Reading a nanobody interface on an archaeal PRC-barrel protein

The binder covers a patch of hydrophobic strand residues, bordered by charged loops and short helical stretches, on an archaeal PRC-barrel domain-containing protein. All structures and binding effects here are computed predictions, not measurements.

Target: MAKIAASRIRDRMVVTSQGHEVGLLFDLVADEKTGKLVALVIEPTTEEMRELLLTDREGLVLVPFTALRAIRDFIVVDAKRVPRKVKKVGMFARKERPAG

Starting nanobody: QVQLVESGGGLVQPGGRLRLSCAASGFTFSILLMQWYRQSPGTERELVAAIDPGGDSTDYGDSVKGRFTISRDNAKTTVYLEMNSLKPEDTATYYCSAIDVRREYWGRGTQVTVSS

The two are predicted to dock like this:
């Protein structure tokens, strides 16, 4: 398995395993004792994603490192492991009315 | 100014059950990745269970699958570990871990002893 320097993947686009664009890799979190990576920190790049995803006060999304599937031109993460905000009634338009 | 405090450890018979709690303060709790680890003397610390930010997904170590359940209560800023069908091999210090966008934080641990 090839190795890549962390600085070379900063700002790389993050997508889900289902093809959704999430944002750009902002940072990584490591365990101080073992040096193992524990989380990806992602900066959403669209307003749609900022509204959909669970973010901290600075707009950053935390994804567990175990959700990582591949690092290629894009960083691929498991779609189920990208946290979303709890939906509120009437917050988003539904797609069940196509003629609208 | 963050703190994680584990509780609920103790002595239990094989086949018994315990519920561990980890109270978190000073965090924006709902965005944290929360984990339980354990360590026996002479061994490396091992992942027991993890629960994703928002609580939608969980993960478990192979040796505890089907017996342990992690959950979180964001209103109480607390994560739980329900431990069922306990075995002597589960004897360890159990540590709560929280991960935010900056770093990983650890509690002091709580001792679980399963008498054989």
């Amino acid at each position: 398995m090839a190795k890549i320097a962390a600085s070379r993947i900063r700002d790389r686009m993050v997508v889900t395993s289902q093809g959704h664009e999430v944002g750009l890799l902002f940072d990584l979190v490591a365990d101080e004792k073992t040096g193992k990576l524990v989380a990806l920190v992602i900066e959403p790049t669209t307003e749609e994603m900022r509204e959909l995803l669970l973010t901290d006060r600075e707009g950053l999304v935390l994804v567990p490192f175990t959700a990582l599937r591949a690092i290629r031109d894009f960083i691929v993460v498991d779609a189920k492991r990208v946290p979303r905000k709890v939906k509120k009634v009437g917050m988003f338009a539904r797609k069940e009315r196509p003629a609208g | 100014q963050v703190q994680l405090v584990e509780s609920g450890g103790g002595l239990v018979q094989p086949g018994g059950r315990l519920r561990l709690s980890c109270a978190a303060s000073g965090f924006t709790f709902s965005i944290l990745l929360m984990q339980w680890y354990r360590q026996s003397p002479g061994t490396e610390r091992e992942l027991v269970a993890a629960i994703d930010p928002g609580g939608d997904s969980t993960d478990y170590g192979d040796s505890v699958k089907g017996r342990f359940t992690i959950s979180r209560d964001n209103a109480k800023t607390t994560v739980y570990l329900e431990m069922n069908s306990l075995k002597p091999e589960d004897t360890a210090t159990y540590y709560c871990s929280a991960i935010d966008v900056r770093r990983e934080y650890w509690g002091r641990g709580t001792q679980v002893t399963v008498s054989s």

Residues are numbered sequentially along each chain, not by an antibody scheme. Each step mutates the template, meaning the best binder so far, and is compared with it.

1. Suppose Leu32Tyr is introduced in CDR1, where the leucine grazes target Leu62. What happens to binding? Result: It probably weakens sharply, and no reliable pose emerges. So light a contact does not explain the loss, though the larger ring may disturb the loop.

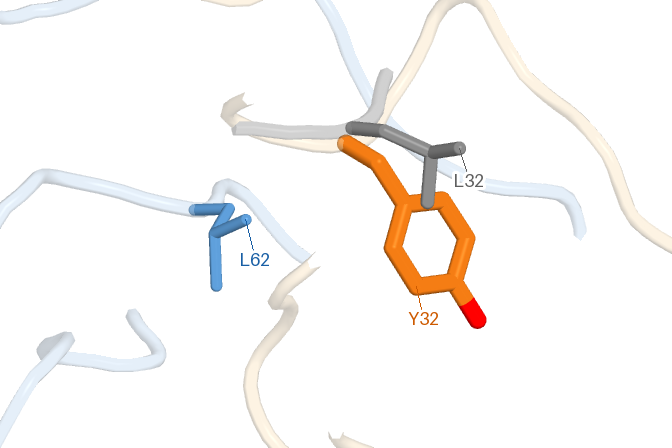
Leu32Tyr overlaid on the template's pose near target Leu62, with the old side chain gray, the new one orange and target residues blue. In every panel, a dashed line is a polar contact in that particular model; the text counts only contacts that most of the models share.

2. CDR3's Ile99 packs against target Val29, Val38 and Leu62. How is binding affected by Ile99Leu? Result: Very negatively, by prediction, with the pose left uncertain. The isomers are equally large, so this hydrophobic patch may need isoleucine's branching close to the backbone.

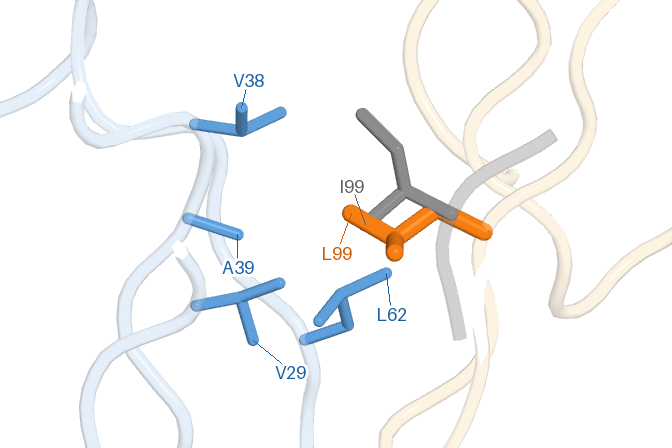
Ile99Leu beside target Val29, Val38, Ala39 and Leu62.

3. CDR2's Asp59 lightly touches target Thr66 and Arg81, while CDR3's Asp100 brushes target Val29 and Leu62. Does Asp59His/Asp100Glu gain or lose affinity? Result: It loses much predicted affinity and has no dependable pose. Removing an acid near the target's arginine could hurt, but the two mutations cannot be separated.

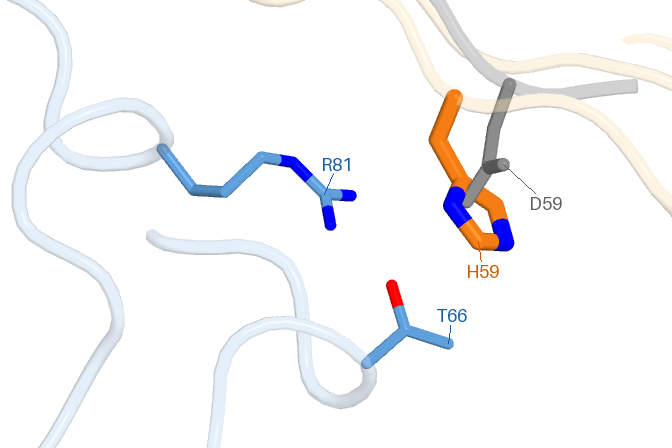
Asp59His beside target Thr66 and Arg81.

4. What happens if Asp100Asn alone replaces the aspartate that brushes target Val29 and Leu62? Result: Binding probably weakens. Asparagine keeps both faint contacts, so they offer no explanation. Aspartate may help to shape CDR3.

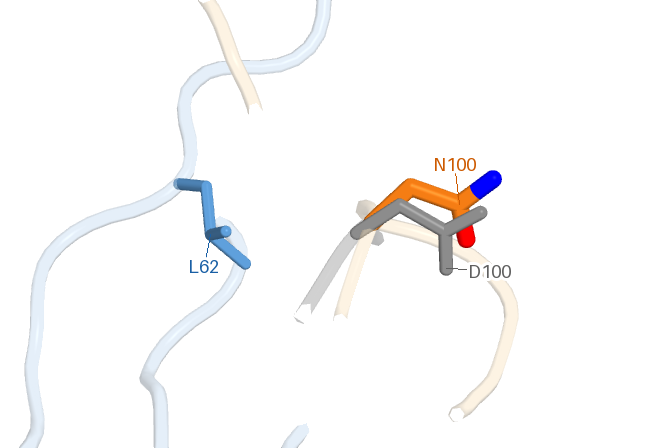
Asp100Asn beside target Leu62.

5. In CDR3, Arg102 forms a salt bridge with target Glu58, and Arg103 skims target Val29. How does Arg102Phe/Arg103Ala affect binding? Result: Predicted binding falls steeply, with no trustworthy placement. Losing two positive charges beside acidic target loops is a plausible cause.

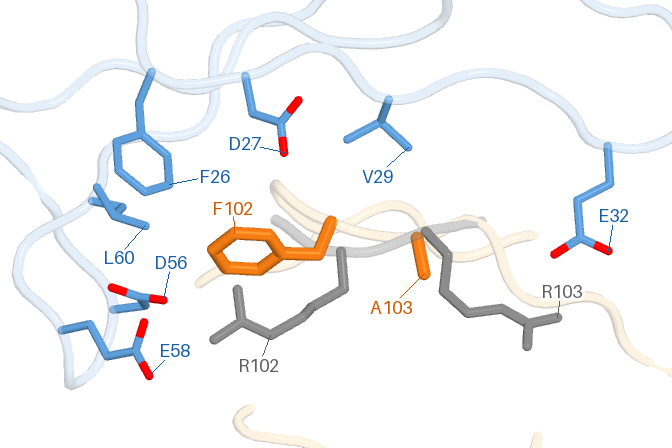
Arg102Phe/Arg103Ala overlaid on the template's pose near target Val29, Glu32, Asp56 and Glu58.

6. Ile99 rests on target Val29, Val38 and Leu62, and Arg102 pairs with target Glu58. Is affinity gained or lost with Ile99Leu/Arg102Tyr? Result: Much is lost in the model, and the pose is unresolved. Ile99Leu does this by itself, so little can be learned about the tyrosine.

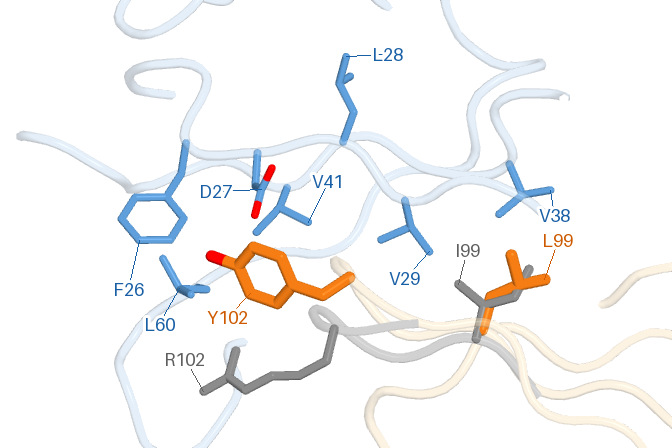
Ile99Leu/Arg102Tyr overlaid on the template's pose near target Val29, Val38, Val41 and Leu60.

7. Suppose Arg102Leu alone replaces the partner of target Glu58. What follows? Result: Binding likely becomes far weaker, without a settled pose. Like phenylalanine and tyrosine, leucine cannot form the salt bridge, which suggests that the charge matters in this template.

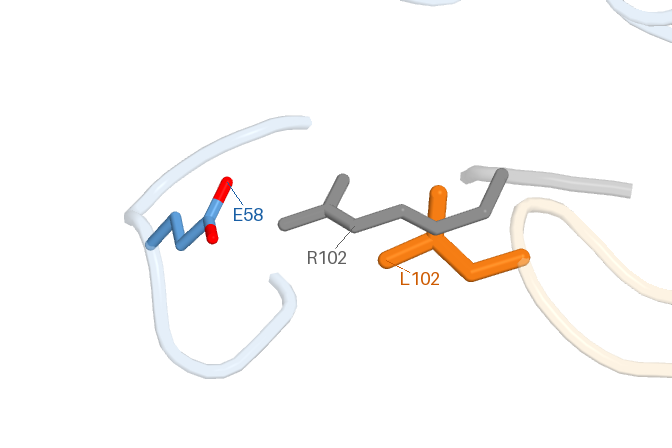
Arg102Leu beside target Glu58.

8. CDR3's Val101 nestles against target Val41, Asp56, Leu60 and Leu62. How does binding respond to Val101Trp? Result: The predicted effect is strongly negative, and the binder cannot be placed reliably. Tryptophan is probably too bulky for a site that valine fits.

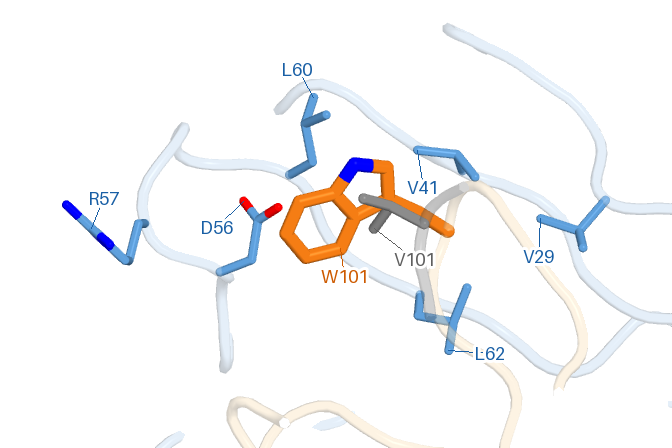
Val101Trp overlaid on the template's pose near target Val41, Asp56, Leu60 and Leu62.

9. CDR2's Pro53 lies against target Pro83. Does Pro53Gln gain or lose affinity? Result: It gains predicted affinity and becomes the template. Gln53 keeps that contact, reaches target Leu54 and hydrogen-bonds to the backbone of target Leu62, against which binder Leu33 now packs. These additions apparently outweigh the losses: binder Asp52 gives up its contact with target Pro64 and salt bridge to target Arg81, and binder Glu104 stops packing against target Asp31.

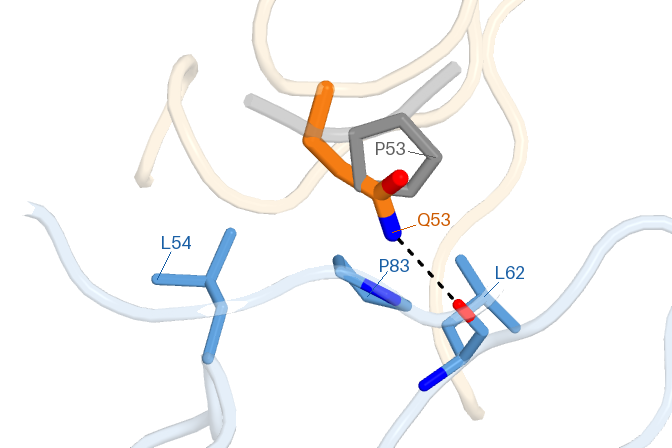
Pro53Gln beside target Leu54, Leu62 and Pro83.

10. CDR1's Leu33 covers target Leu62 and Pro64, and CDR2's Ser57 hydrogen-bonds to target Arg81. What would Leu33Asn/Ser57Pro do? Result: It would probably weaken binding greatly, and no credible pose is found. Asparagine is a poor partner for hydrophobic residues and proline lacks serine's hydroxyl, so either could be responsible.

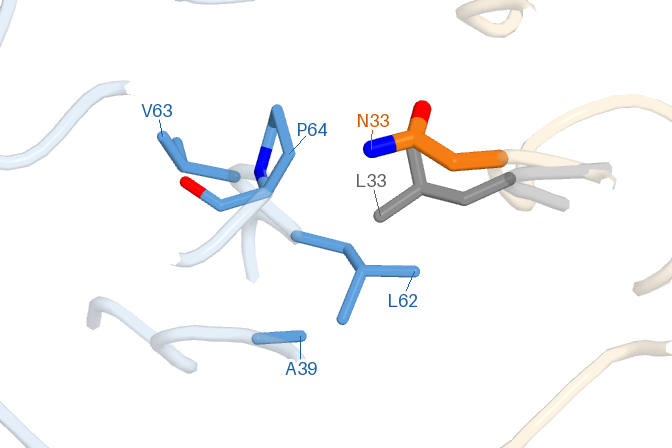
Leu33Asn overlaid on the template's pose near target Leu62, Val63 and Pro64.

11. Gln53 touches target Leu54 and Pro83 and bonds to the target's Leu62 backbone, while Ser57 bonds to target Arg81. How is binding affected by Gln53Phe/Ser57Tyr? Result: Very negatively in the prediction, with the pose in doubt. Phenylalanine cannot make the amide's hydrogen bond, and two rings may crowd CDR2.

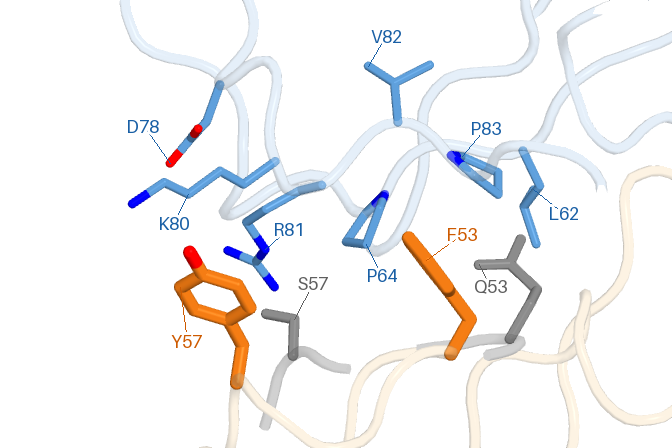
Gln53Phe/Ser57Tyr beside target Leu62, Pro64, Arg81 and Pro83.

12. Does Gln53Leu alone, at the position touching target Leu54, Pro83 and the Leu62 backbone, raise or lower affinity? Result: Predicted affinity drops heavily, and no firm pose emerges. Leucine is similar in size but lacks the amide, pointing to the hydrogen bond as glutamine's advantage. The original proline manages without it, perhaps by stiffening the loop.

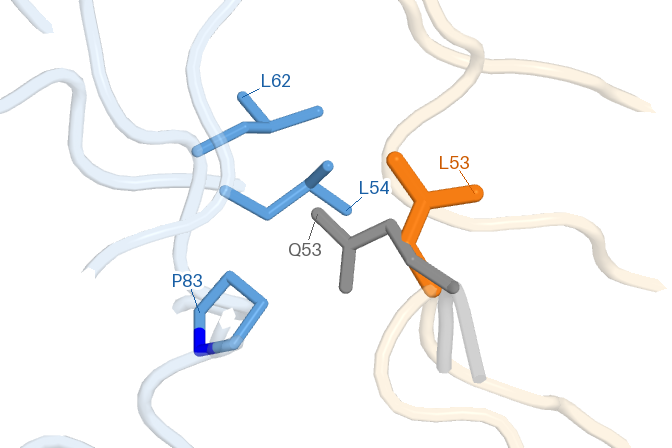
Gln53Leu overlaid on the template's pose near target Leu54, Leu62 and Pro83.

13. Asp100 still brushes target Val29 and Leu62, and Arg103 now forms a salt bridge with target Glu32. Suppose Asp100Trp/Arg103Met is introduced; what happens? Result: Binding is expected to weaken drastically, with no convincing pose. Added bulk, lost charges or both may be at fault.

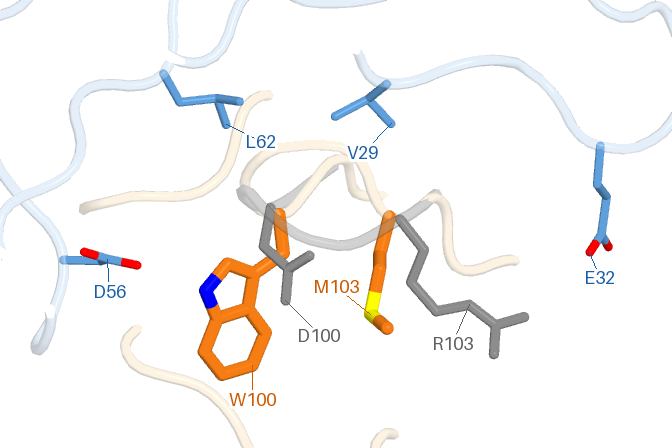
Asp100Trp/Arg103Met overlaid on the template's pose near target Val29, Glu32, Asp56 and Leu62.

14. CDR1's Ile31 packs against target Leu54 and Asp56. How does Ile31Leu affect binding? Result: Positively, by prediction, and it joins Pro53Gln in the template. Leu31 has the same partners, while a salt bridge from framework Arg45 to target Asp31 disappears. The contacts do not explain the gain, though leucine may fit this target loop more comfortably.

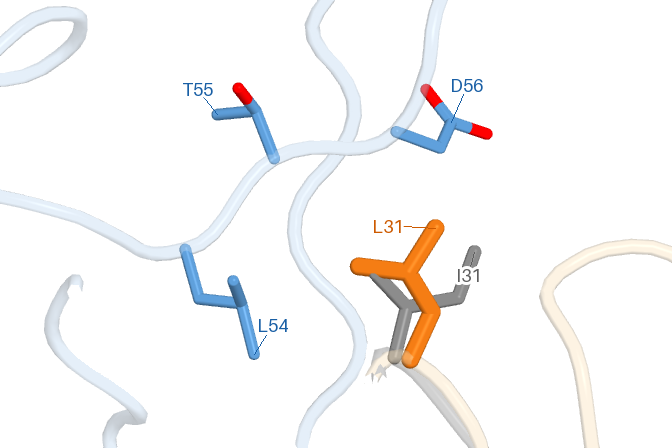
Ile31Leu beside target Leu54, Thr55 and Asp56.

15. Val101 now sits against target Val41 and Leu62, and Arg102 only grazes target Val29. Does Val101Asn/Arg102Leu gain or lose affinity? Result: It loses a great deal in the model and has no reliable pose. A polar amide probably suits the hydrophobic site poorly, but Arg102Leu is damaging alone in step 7, so the cause is ambiguous.

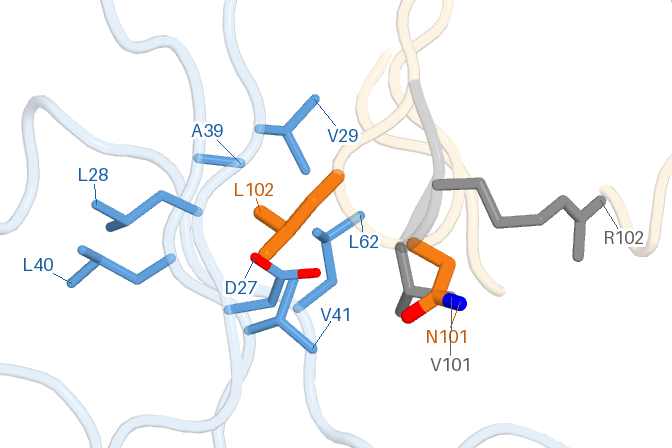
Val101Asn/Arg102Leu overlaid on the template's pose near target Val29, Val41 and Leu62.

16. Suppose Leu31Pro replaces the residue lying against target Leu54 and Asp56. What happens to binding? Result: It likely weakens severely, leaving the pose uncertain. Proline has less reach than leucine or isoleucine and may distort CDR1.

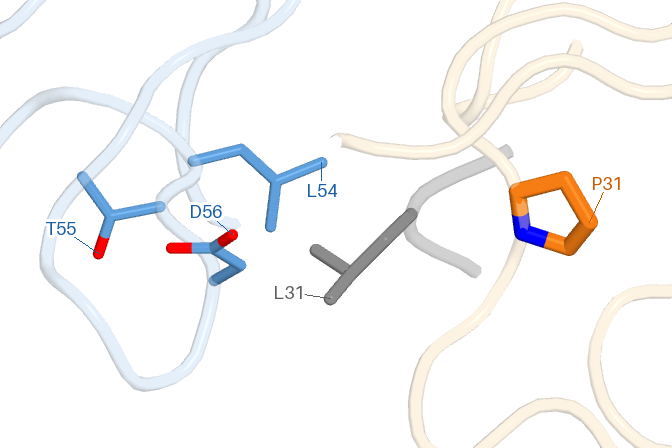
Leu31Pro overlaid on the template's pose near target Leu54, Thr55 and Asp56.

17. CDR2's Asp52 has no stable target contact, and CDR3's Glu104 sits near the like-charged target Asp31. How is binding affected by Asp52Gln/Glu104Gln? Result: Predicted binding improves, and both mutations enter the template. Gln52 packs against target Pro64 and Arg81 and hydrogen-bonds to that arginine's backbone and side chain. Gln104 lightly touches target Val29, Asp31 and Val38, while binder Arg103 loses its salt bridge to target Glu32. Longer reach at 52 and relieved repulsion at 104 may both help, but neither is tested alone.

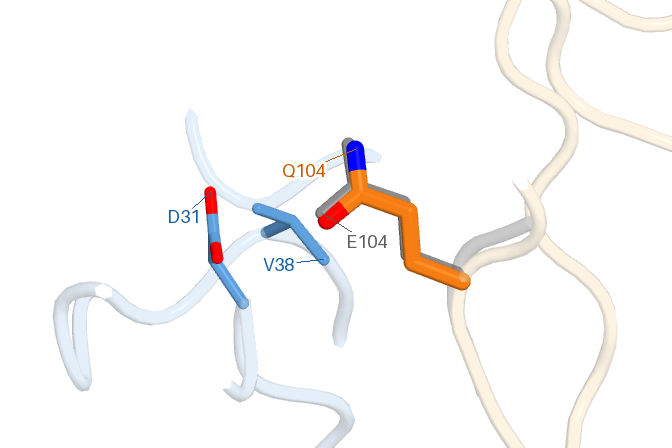
Glu104Gln beside target Asp31 and Val38.

18. Leu33 packs against target Leu62 and Pro64, and Gln104 skims target Val29, Asp31 and Val38. Is affinity gained or lost with Leu33Ala/Gln104Arg? Result: Predicted affinity falls sharply, and no dependable pose is found. Arginine might seem to suit the target's aspartate, but it could be too large, or alanine could leave a gap in the hydrophobic packing.

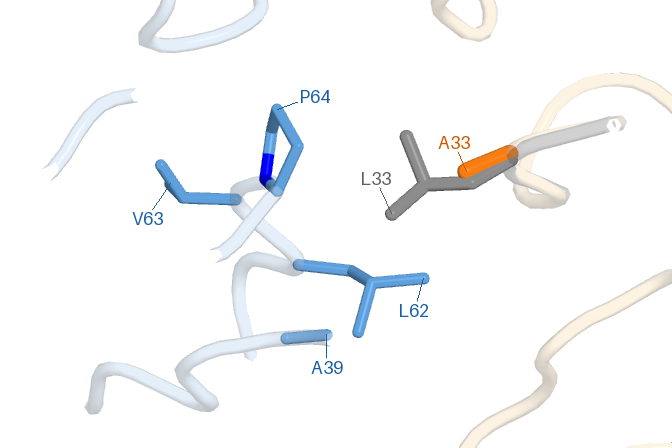
Leu33Ala overlaid on the template's pose near target Leu62, Val63 and Pro64.

The best design overall comes from step 17 and carries Ile31Leu/Asp52Gln/Pro53Gln/Glu104Gln. It is predicted to bind far better than the starting nanobody, and its interface is modelled with confidence.

Final nanobody: QVQLVESGGGLVQPGGRLRLSCAASGFTFSLLLMQWYRQSPGTERELVAAIQQGGDSTDYGDSVKGRFTISRDNAKTTVYLEMNSLKPEDTATYYCSAIDVRRQYWGRGTQVTVSS

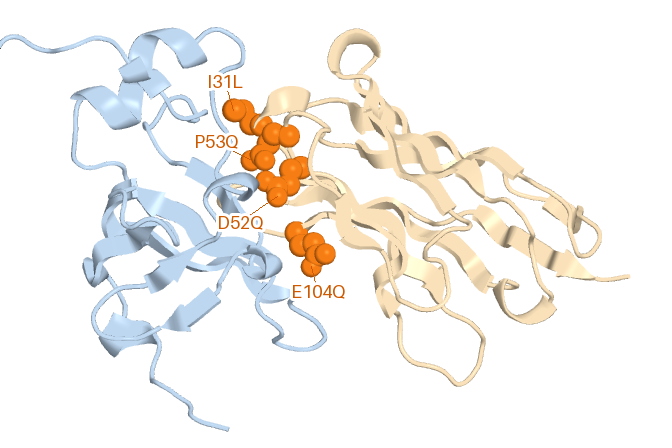
The final complex, with the target pale blue, the binder pale orange and side chains that differ from the start as orange spheres.

For this target, the predictions favor closely fitted aliphatic side chains around its Leu62. Binder Ile99 meets target Val29, Val38 and Leu62, binder Val101 meets target Val41, Leu60 and Leu62, and binder Leu33 covers target Leu62 and Pro64. At the edge, binder Leu31 suits target Leu54 and Asp56.

Around this core, they favor polar groups with specific partners. Binder Gln53 bonds to the target's Leu62 backbone and binder Gln52 to target Arg81. In the final model, binder Asp59 also engages target Thr66 and Arg81, while framework Arg45 pairs with target Asp31, near the now neutral binder Gln104.

The predictions argue against reshaping binder Ile99, putting large rings at binder positions 32 or 101, proline at 31 or leucine at 53. They also favor keeping binder Leu32, Asp100 and Arg102, whose replacement proves costly in the models even though their contacts are light or changeable.